A phenylalanine, set between a leucine and a tyrosine at the end of a helix, marked the site on the target, precorrin-2 dehydrogenase from Eubacteriales. The binder was a three-helix protein of 63 residues. All structures and changes in binding were computed, and none was measured.

The target sequence: MYKDSRENIHREEQLEYIMLSLLSNKINVLIIGGGEASLIKTKTFLNGGCNVTVVAKEFLEDFKNLQSNRLHIIKGEYDESLLNDCHIVILAIGDSEKINEVKKHCDKRCKIYINCKDYKDGMGAVPINIKSEEAIIGINTLKGNPKALKMMSNDFKDKLKSYDKFIKTTSIIRNNAKKFKDKKKEILNFIVCNDFKDVIEKGMGKTLLKLFYEDELVDELFKD

The starting binder: MDEDEYDEELDEFIDMLLEREGDPDPDELRKIIKRLLRRLSNGRFKVAFSYIRRRIRRFRRRR

Predicted structure:
Amino acid sequence: MYKDSRENIHREEQLEYIMLSLLSNKINVLIIGGGEASLIKTKTFLNGGCNVTVVAKEFLEDFKNLQSNRLHIIKGEYDESLLNDCHIVILAIGDSEKINEVKKHCDKRCKIYINCKDYKDGMGAVPINIKSEEAIIGINTLKGNPKALKMMSNDFKDKLKSYDKFIKTTSIIRNNAKKFKDKKKEILNFIVCNDFKDVIEKGMGKTLLKLFYEDELVDELFKD
Amino acid sequence: MDEDEYDEELDEFIDMLLEREGDPDPDELRKIIKRLLRRLSNGRFKVAFSYIRRRIRRFRRRR
């Protein structure tokens, strides 16, 4: 029986989160530790497109299977100078004294740190990120509930995908409507609704919109 | 409903639209168009439809 899971079960406090969308290619992540938690987080941030440095004395064999030009492996001890170039620090170690040391270094430098074993002992938690072609959402439960979160993420991915054609089409229209500043707000207010989403999904959005607006205007709005 | 008096004109437009191997159901599409007209008119369907009737006639003539 793992003690960390029992501690999480006993924590029923509601946490407040704020979500940010970060441009991942501009984000440098330092991961401290070479075990399973470190491996999982390394994959998460690499798959998200971040630049990742992992430092540990020992690494699981599965780290050899990671191939990315965004990954830098340091076999050695954590050193405070490693913070100079990172924005986010992932604590994937069990040593409470080392954790407290790194937290103090991060606090002095205003670095964001996340403790993989205890999110309340860090500045946050990594959400599940759900991505479609045109959108992304991040999801956390306010109290730890990984099974419910996994069930939610599957449902939301399907829902998010169902918006891709609508988002793409209305984004094209929004960009083209810049030429018609006196009508842009009216047009966007009119087309952003479930009924028009349904018509777009059926492939009839352009022709139907010509019922309400001049042909030349609609042709301009739909130009890709 | 008062909106039903325009159903013949809407159904003719829908028939022209669906001649191009349309999916969805014509009845569903008519309901969608009526809801969009209500959005445009703040619920005053008759006023909104009178303004777009010319455009429906233009679709007929292009056939």
């Amino acid at each position: 029986m793992y003690k960390d899971s029992r501690e999480n079960i006993h924590r029923e406090e509601q946490l407040e989160y704020i979500m940010l969308s970060l441009l991942s290619n501009k984000i440098n992540v330092l991961i401290i530790g070479g075990g399973e938690a470190s491996l999982i987080k390394t994959k998460t941030f690499l798959n998200g497109g971040c630049n990742v440095t992992v430092v540990a004395k020992e690494f699981l064999e599965d780290f050899k299977n990671l191939q990315s030009n965004r990954l830098h492996i340091i076999k050695g001890e954590y050193d405070e100078s490693l913070l100079n170039d990172c924005h986010i620090v992932i604590l994937a170690i069990g040593d409470s004294e080392k954790i407290n040391e790194v937290k103090k270094h991060c606090d002095k430098r205003c670095k964001i740190y996340i403790n993989c074993k205890d999110y309340k002992d860090g500045m946050g938690a990594v959400p599940i990120n759900i991505k479609s072609e045109e959108a992304i959402i991040g999801i956390n439960t306010l109290k730890g509930n990984p099974k419910a979160l996994k069930m939610m993420s599957n449902d939301f991915k399907d829902k998010l995908k169902s918006y891709d054609k609508f988002i793409k089409t209305t984004s094209i229209i929004r960009n083209n409507a810049k030429k018609f500043k006196d009508k842009k707000k009216e047009i966007l207010n009119f087309i952003v609704c479930n009924d028009f989403k349904d018509v777009i999904e059926k492939g009839m959005g352009k022709t139907l919109l010509k019922l309400f607006y001049e042909d030349e205007l609609v042709d301009e709005l739909f130009k890709d | 409903m008062d909106e039903d008096e325009y159903d013949e004109e809407l159904d003719e437009f829908i028939d022209m639209l669906l001649e191009r191997e349309g999916d969805p159901d014509p009845d569903e599409l008519r309901k969608i168009i009526k809801r969009l007209l209500r959005r445009l008119s703040n619920g005053r369907f008759k006023v909104a439809f009178s303004y777009i009737r010319r455009r429906i006639r233009r679709f007929r003539r292009r056939r």

Residues numbered up to 63 below belong to the binder, and higher numbers to the target. Each mutant was built on, and compared with, the best design so far, called the template.

The first mutant changed leucine 17 to tyrosine, isoleucine 33 to valine and arginine 35 to leucine. Leu17 had rested on Met204 and Thr207, Ile33 on Leu208, and Arg35 had formed a salt bridge with Asp195. Predicted binding underperformed the template. No reliable pose emerged; losing the charge pair may have contributed.

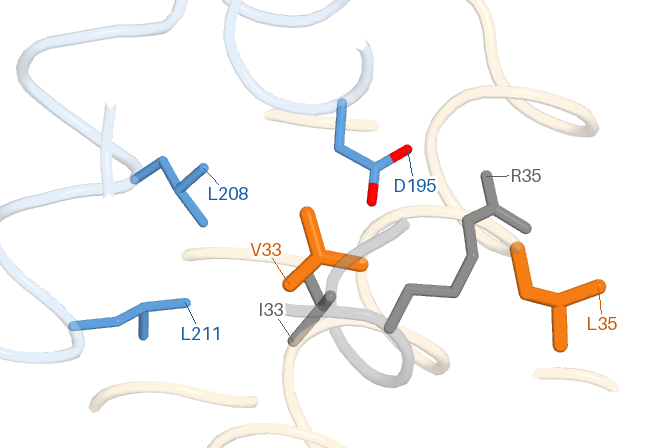
Isoleucine 33 to valine and arginine 35 to leucine near Asp195, Leu208 and Leu211, with old side chains gray, new ones orange and target residues blue. In every panel, a dashed line is a polar contact in that particular model; only those that persist from model to model count as bonds in the text.

Next came leucine 40 to phenylalanine and arginine 58 to lysine. Leu40, in the second helix, had grazed Phe190 and Phe212, and Arg58, in the third, Glu214 and Asp215. The predicted effect was improved binding, and this became the template. Phe40 settled against Phe190, Phe212 and Tyr213, while Lys58 remained peripheral. Fuller coverage of the aromatic patch probably helped, though neither change was tested alone.

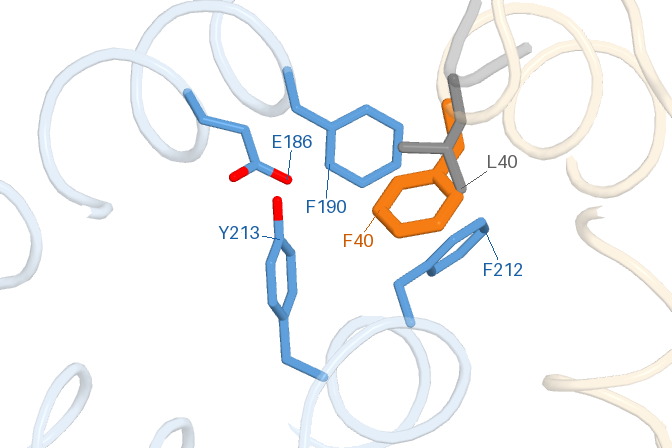
Leucine 40 to phenylalanine beside Phe190, Phe212 and Tyr213.

Another mutant combined glutamate 21 to aspartate, arginine 35 to glutamate and isoleucine 52 to methionine. Glu21 had touched Met204, Arg35 had paired with Asp195, and Ile52 had met Leu211 and Phe212. The modelled interface bound far worse, with no trustworthy pose. Repulsion between Glu35 and Asp195 was one plausible cause.

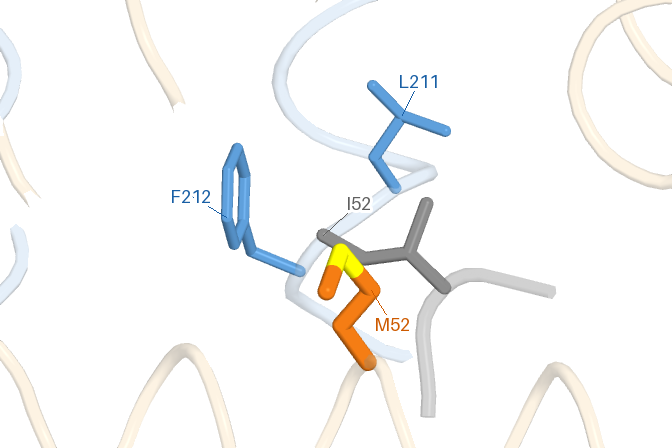
Isoleucine 52 to methionine near Leu211 and Phe212.

Glycine 43 to histidine, in a loop without steady target contact, accompanied isoleucine 52 to leucine, over Leu211 and Phe212. What the pair did, in the prediction, was reduce binding. The pose was uncertain, but the loop may have needed glycine's flexibility.

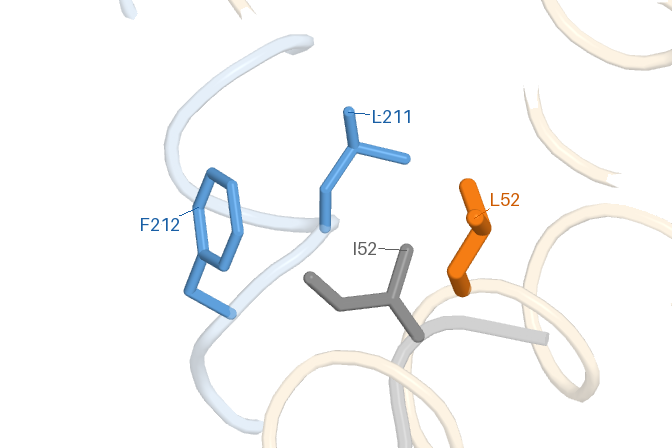
Isoleucine 52 to leucine near Leu211 and Phe212.

Phenylalanine 40 to tyrosine, on the aromatic patch, came with tyrosine 51 to tryptophan, which replaced a ring lying against Phe212. Together they were predicted to be neutral for binding, and the template stayed. Tyr40 added a hydrogen bond to the Phe212 backbone and Trp51 reached Tyr213. Losses elsewhere, including the Glu28 salt bridge to Lys202, perhaps offset these gains.

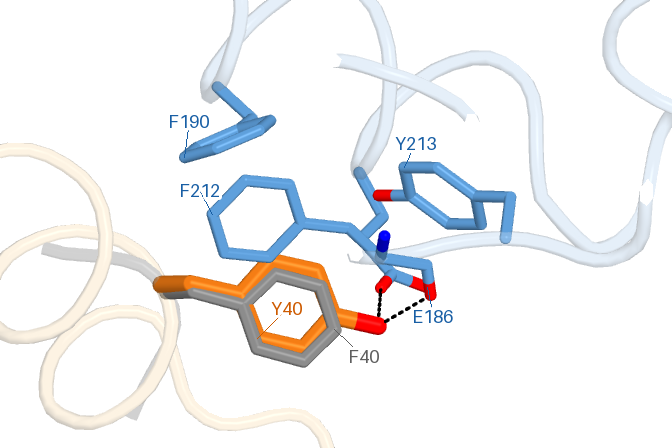
Phenylalanine 40 to tyrosine beside Phe190, Phe212 and Tyr213.

A single change was made in the first helix, phenylalanine 13 to tyrosine, where the ring lay on Leu208 and Leu211. Computed binding was essentially unchanged, and the change was dropped. Tyr13 covered the same leucines, its hydroxyl apparently adding little.

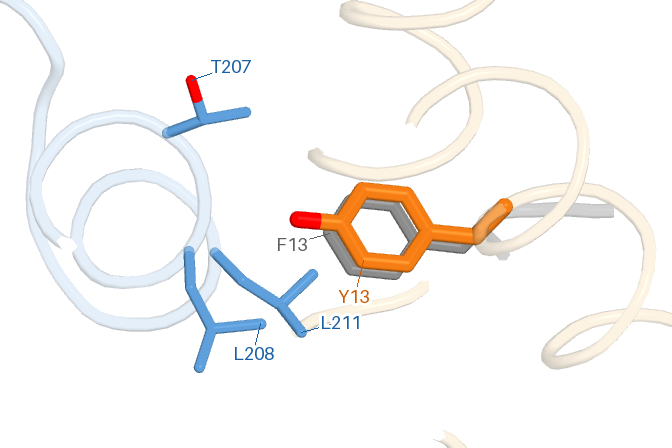
Phenylalanine 13 to tyrosine beside Leu208 and Leu211.

Phenylalanine 13 to leucine and isoleucine 52 to serine altered two residues touching Leu211, which also met Leu208 and Phe212 respectively. Predicted binding fell short of the template, and no dependable pose was found. Smaller side chains probably left this hydrophobic surface poorly covered.

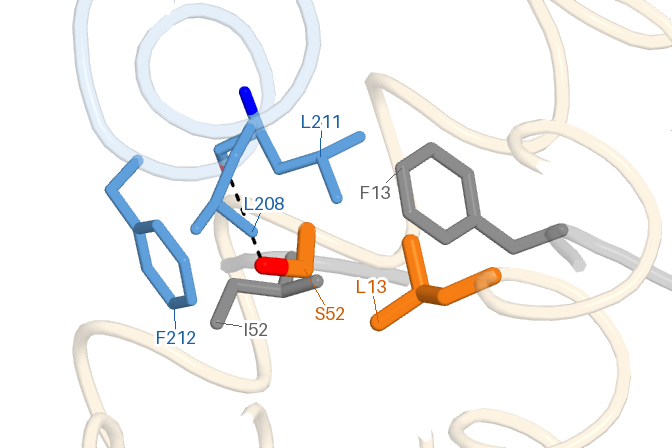
Phenylalanine 13 to leucine and isoleucine 52 to serine near Leu208, Leu211 and Phe212.

Isoleucine 52 to threonine and isoleucine 56 to proline replaced the third helix's two isoleucines facing Leu211. The computed effect was greatly reduced binding, without a credible pose. Proline lacks the backbone hydrogen that a helix needs, so it may have distorted the fold.

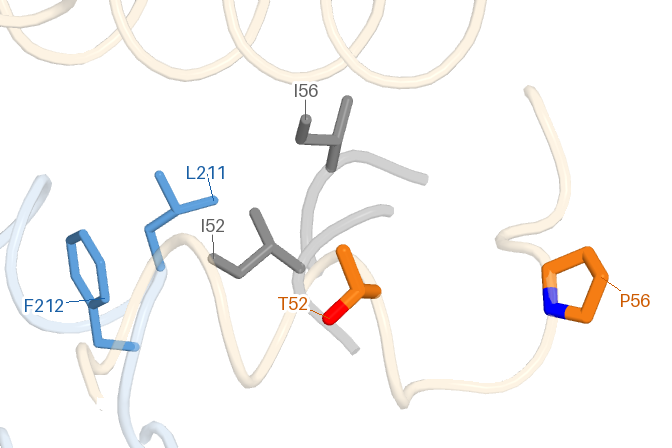
Isoleucine 52 to threonine and isoleucine 56 to proline near Leu211 and Phe212, overlaid on the template's pose.

Glutamate 21 to tyrosine changed a first-helix residue resting on Met204. The modelled interface bound better, and this mutant became the template. Tyr21 spread across Gly203, Met204 and Thr207 and hydrogen-bonded to Thr207. A ring with a polar tip seemed to suit this partly hydrophobic surface.

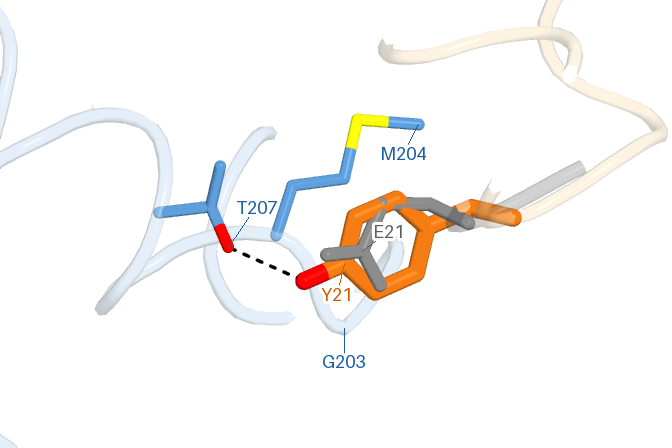
Glutamate 21 to tyrosine beside Gly203, Met204 and Thr207.

Phenylalanine 40 to methionine replaced the ring against Phe190, Phe212 and Tyr213. What this did to predicted binding was cut it sharply. Met40 kept both phenylalanines but lost Tyr213, suggesting that spanning the whole patch mattered.

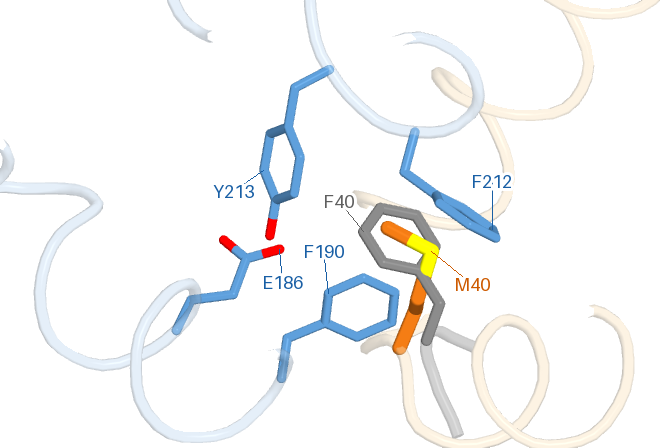
Phenylalanine 40 to methionine near Phe190, Phe212 and Tyr213.

Proline 24 to glutamate changed a loop residue that by then had no steady target contact. It was predicted to benefit binding and entered the template. Glu24 lay against Lys202 and Met204 and formed a salt bridge with the lysine. Reaching that pair with a polar side chain likely explained the gain.

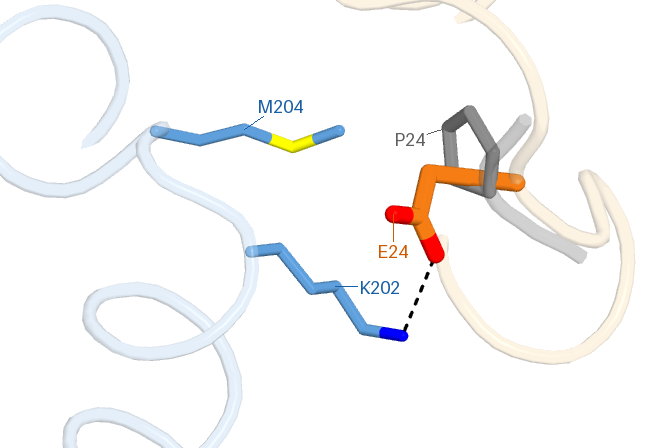
Proline 24 to glutamate beside Lys202 and Met204.

Glutamate 9 to alanine, away from the interface, was paired with isoleucine 52 to leucine, which now only brushed Leu211. The computed outcome was an improvement, and both were kept. Neither residue gained contacts, so the cause was unclear. Elsewhere, Leu17 moved from Met204 and Thr207 to Leu208, while Leu37 and Arg54 reached Leu211. Leu52 had earlier fared worse alongside His43, so its context may have mattered.

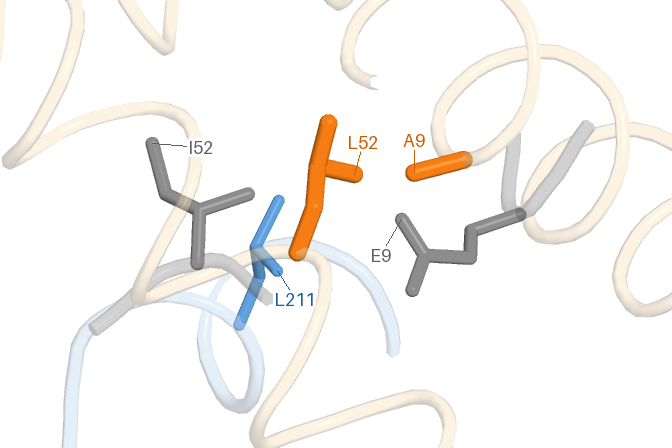
Glutamate 9 to alanine and isoleucine 52 to leucine, with Leu211 drawn and the old binder overlaid on the new pose.

The next mutant carried leucine 17 to arginine, glutamate 24 to aspartate and arginine 55 to tyrosine. Leu17 had touched Leu208, while Glu24 and Arg55 had formed salt bridges with Lys202 and Asp215. Predicted binding lagged far behind the template, and the pose was unreliable. Forcing a charge against Leu208 was a likely burden, though the other changes could have contributed.

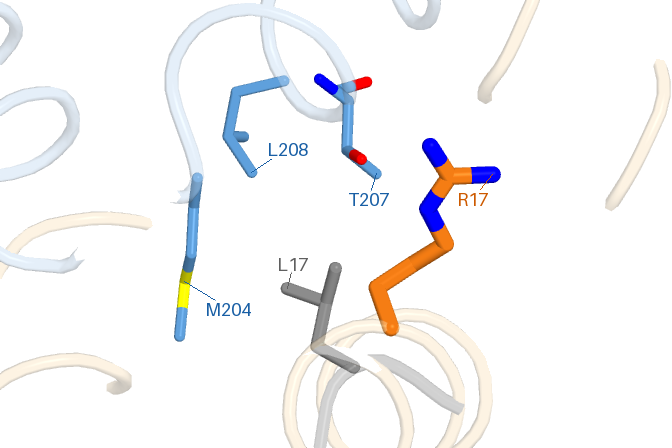
Leucine 17 to arginine near Met204, Thr207 and Leu208, overlaid on the template's pose.

Glutamate 24 to glutamine, arginine 55 to alanine and arginine 62 to glutamine neutralized one partner of Lys202 and two of Asp215. Modelled binding was comparable, and the template stayed. Gln24 hydrogen-bonded to Lys202 and still touched Met204, Ala55 kept Leu211, and Gln62 skimmed Asp215. These salt bridges therefore seemed dispensable.

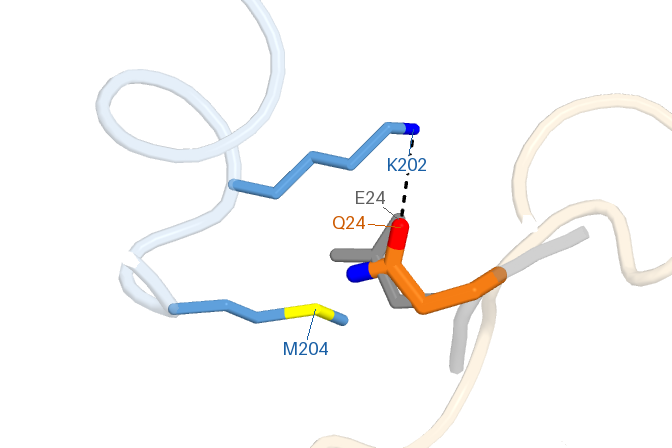
Glutamate 24 to glutamine beside Lys202 and Met204.

Isoleucine 33 to valine, phenylalanine 40 to lysine and arginine 44 to asparagine came together. Ile33 had met Leu208, Phe40 the aromatic patch, and Arg44, in a loop, nothing steadily. The interface was predicted to bind better, giving a new template. Lys40 still spanned all three rings and added a salt bridge with Glu186; Val33 made only light contact and Asn44 no steady one. Lysine's long carbon chain and charged tip plausibly suited both surfaces, although its contribution was not isolated.

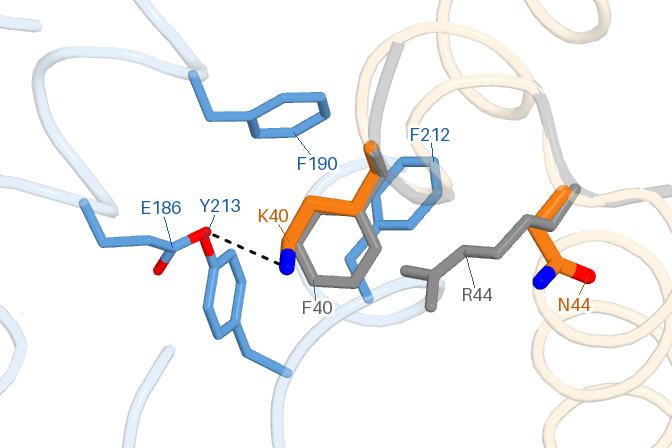
Phenylalanine 40 to lysine and arginine 44 to asparagine, with Glu186, Phe190, Phe212 and Tyr213.

Phenylalanine 13 to tyrosine, over Leu208 and Leu211, returned with arginine 61 to alanine, which had no steady partner. What they did was leave predicted binding about as it was, and neither was kept. Tyr13 again covered both leucines, so either ring appeared to serve.

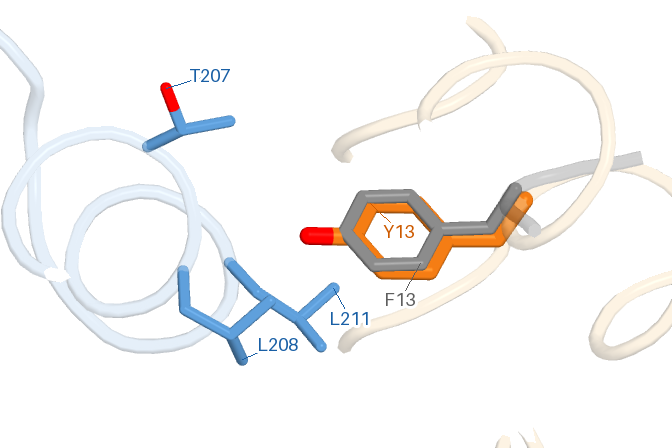
Phenylalanine 13 to tyrosine beside Leu208 and Leu211.

The best design carried Ala9, Tyr21, Glu24, Val33, Lys40, Asn44, Leu52 and Lys58. It had a confidently modelled interface and far better predicted binding than the start.

Its sequence: MDEDEYDEALDEFIDMLLERYGDEDPDELRKIVKRLLRRKSNGNFKVAFSYLRRRIRKFRRRR

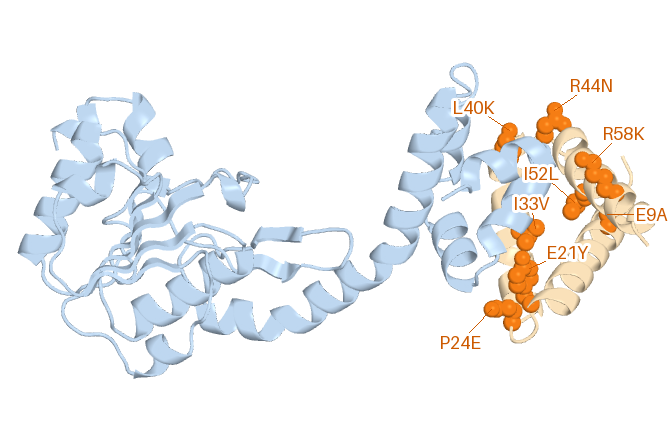
The final complex, with the target pale blue, the binder pale orange and changed side chains as orange spheres.

Overall, the predictions favored hydrophobic cover for the target's Leu208, Leu211 and Phe212, supplied by an aromatic ring at binder position 13, leucines at 17, 36 and 37, and Tyr51. Position 40 did best with a side chain spanning Phe190, Phe212 and Tyr213, such as a ring or a lysine that also reached Glu186. The modelled interface also favored tyrosine at 21 against Met204 and Thr207, and glutamate or glutamine at 24 beside Lys202. Arg35 facing Asp195 appeared worth keeping, whereas the salt bridges to Asp215 seemed optional.

The clearest change to avoid was methionine at 40. On the weaker evidence of combined changes, the predictions also disfavored a charge at 17, histidine at 43, small polar residues at 52 and proline within the third helix.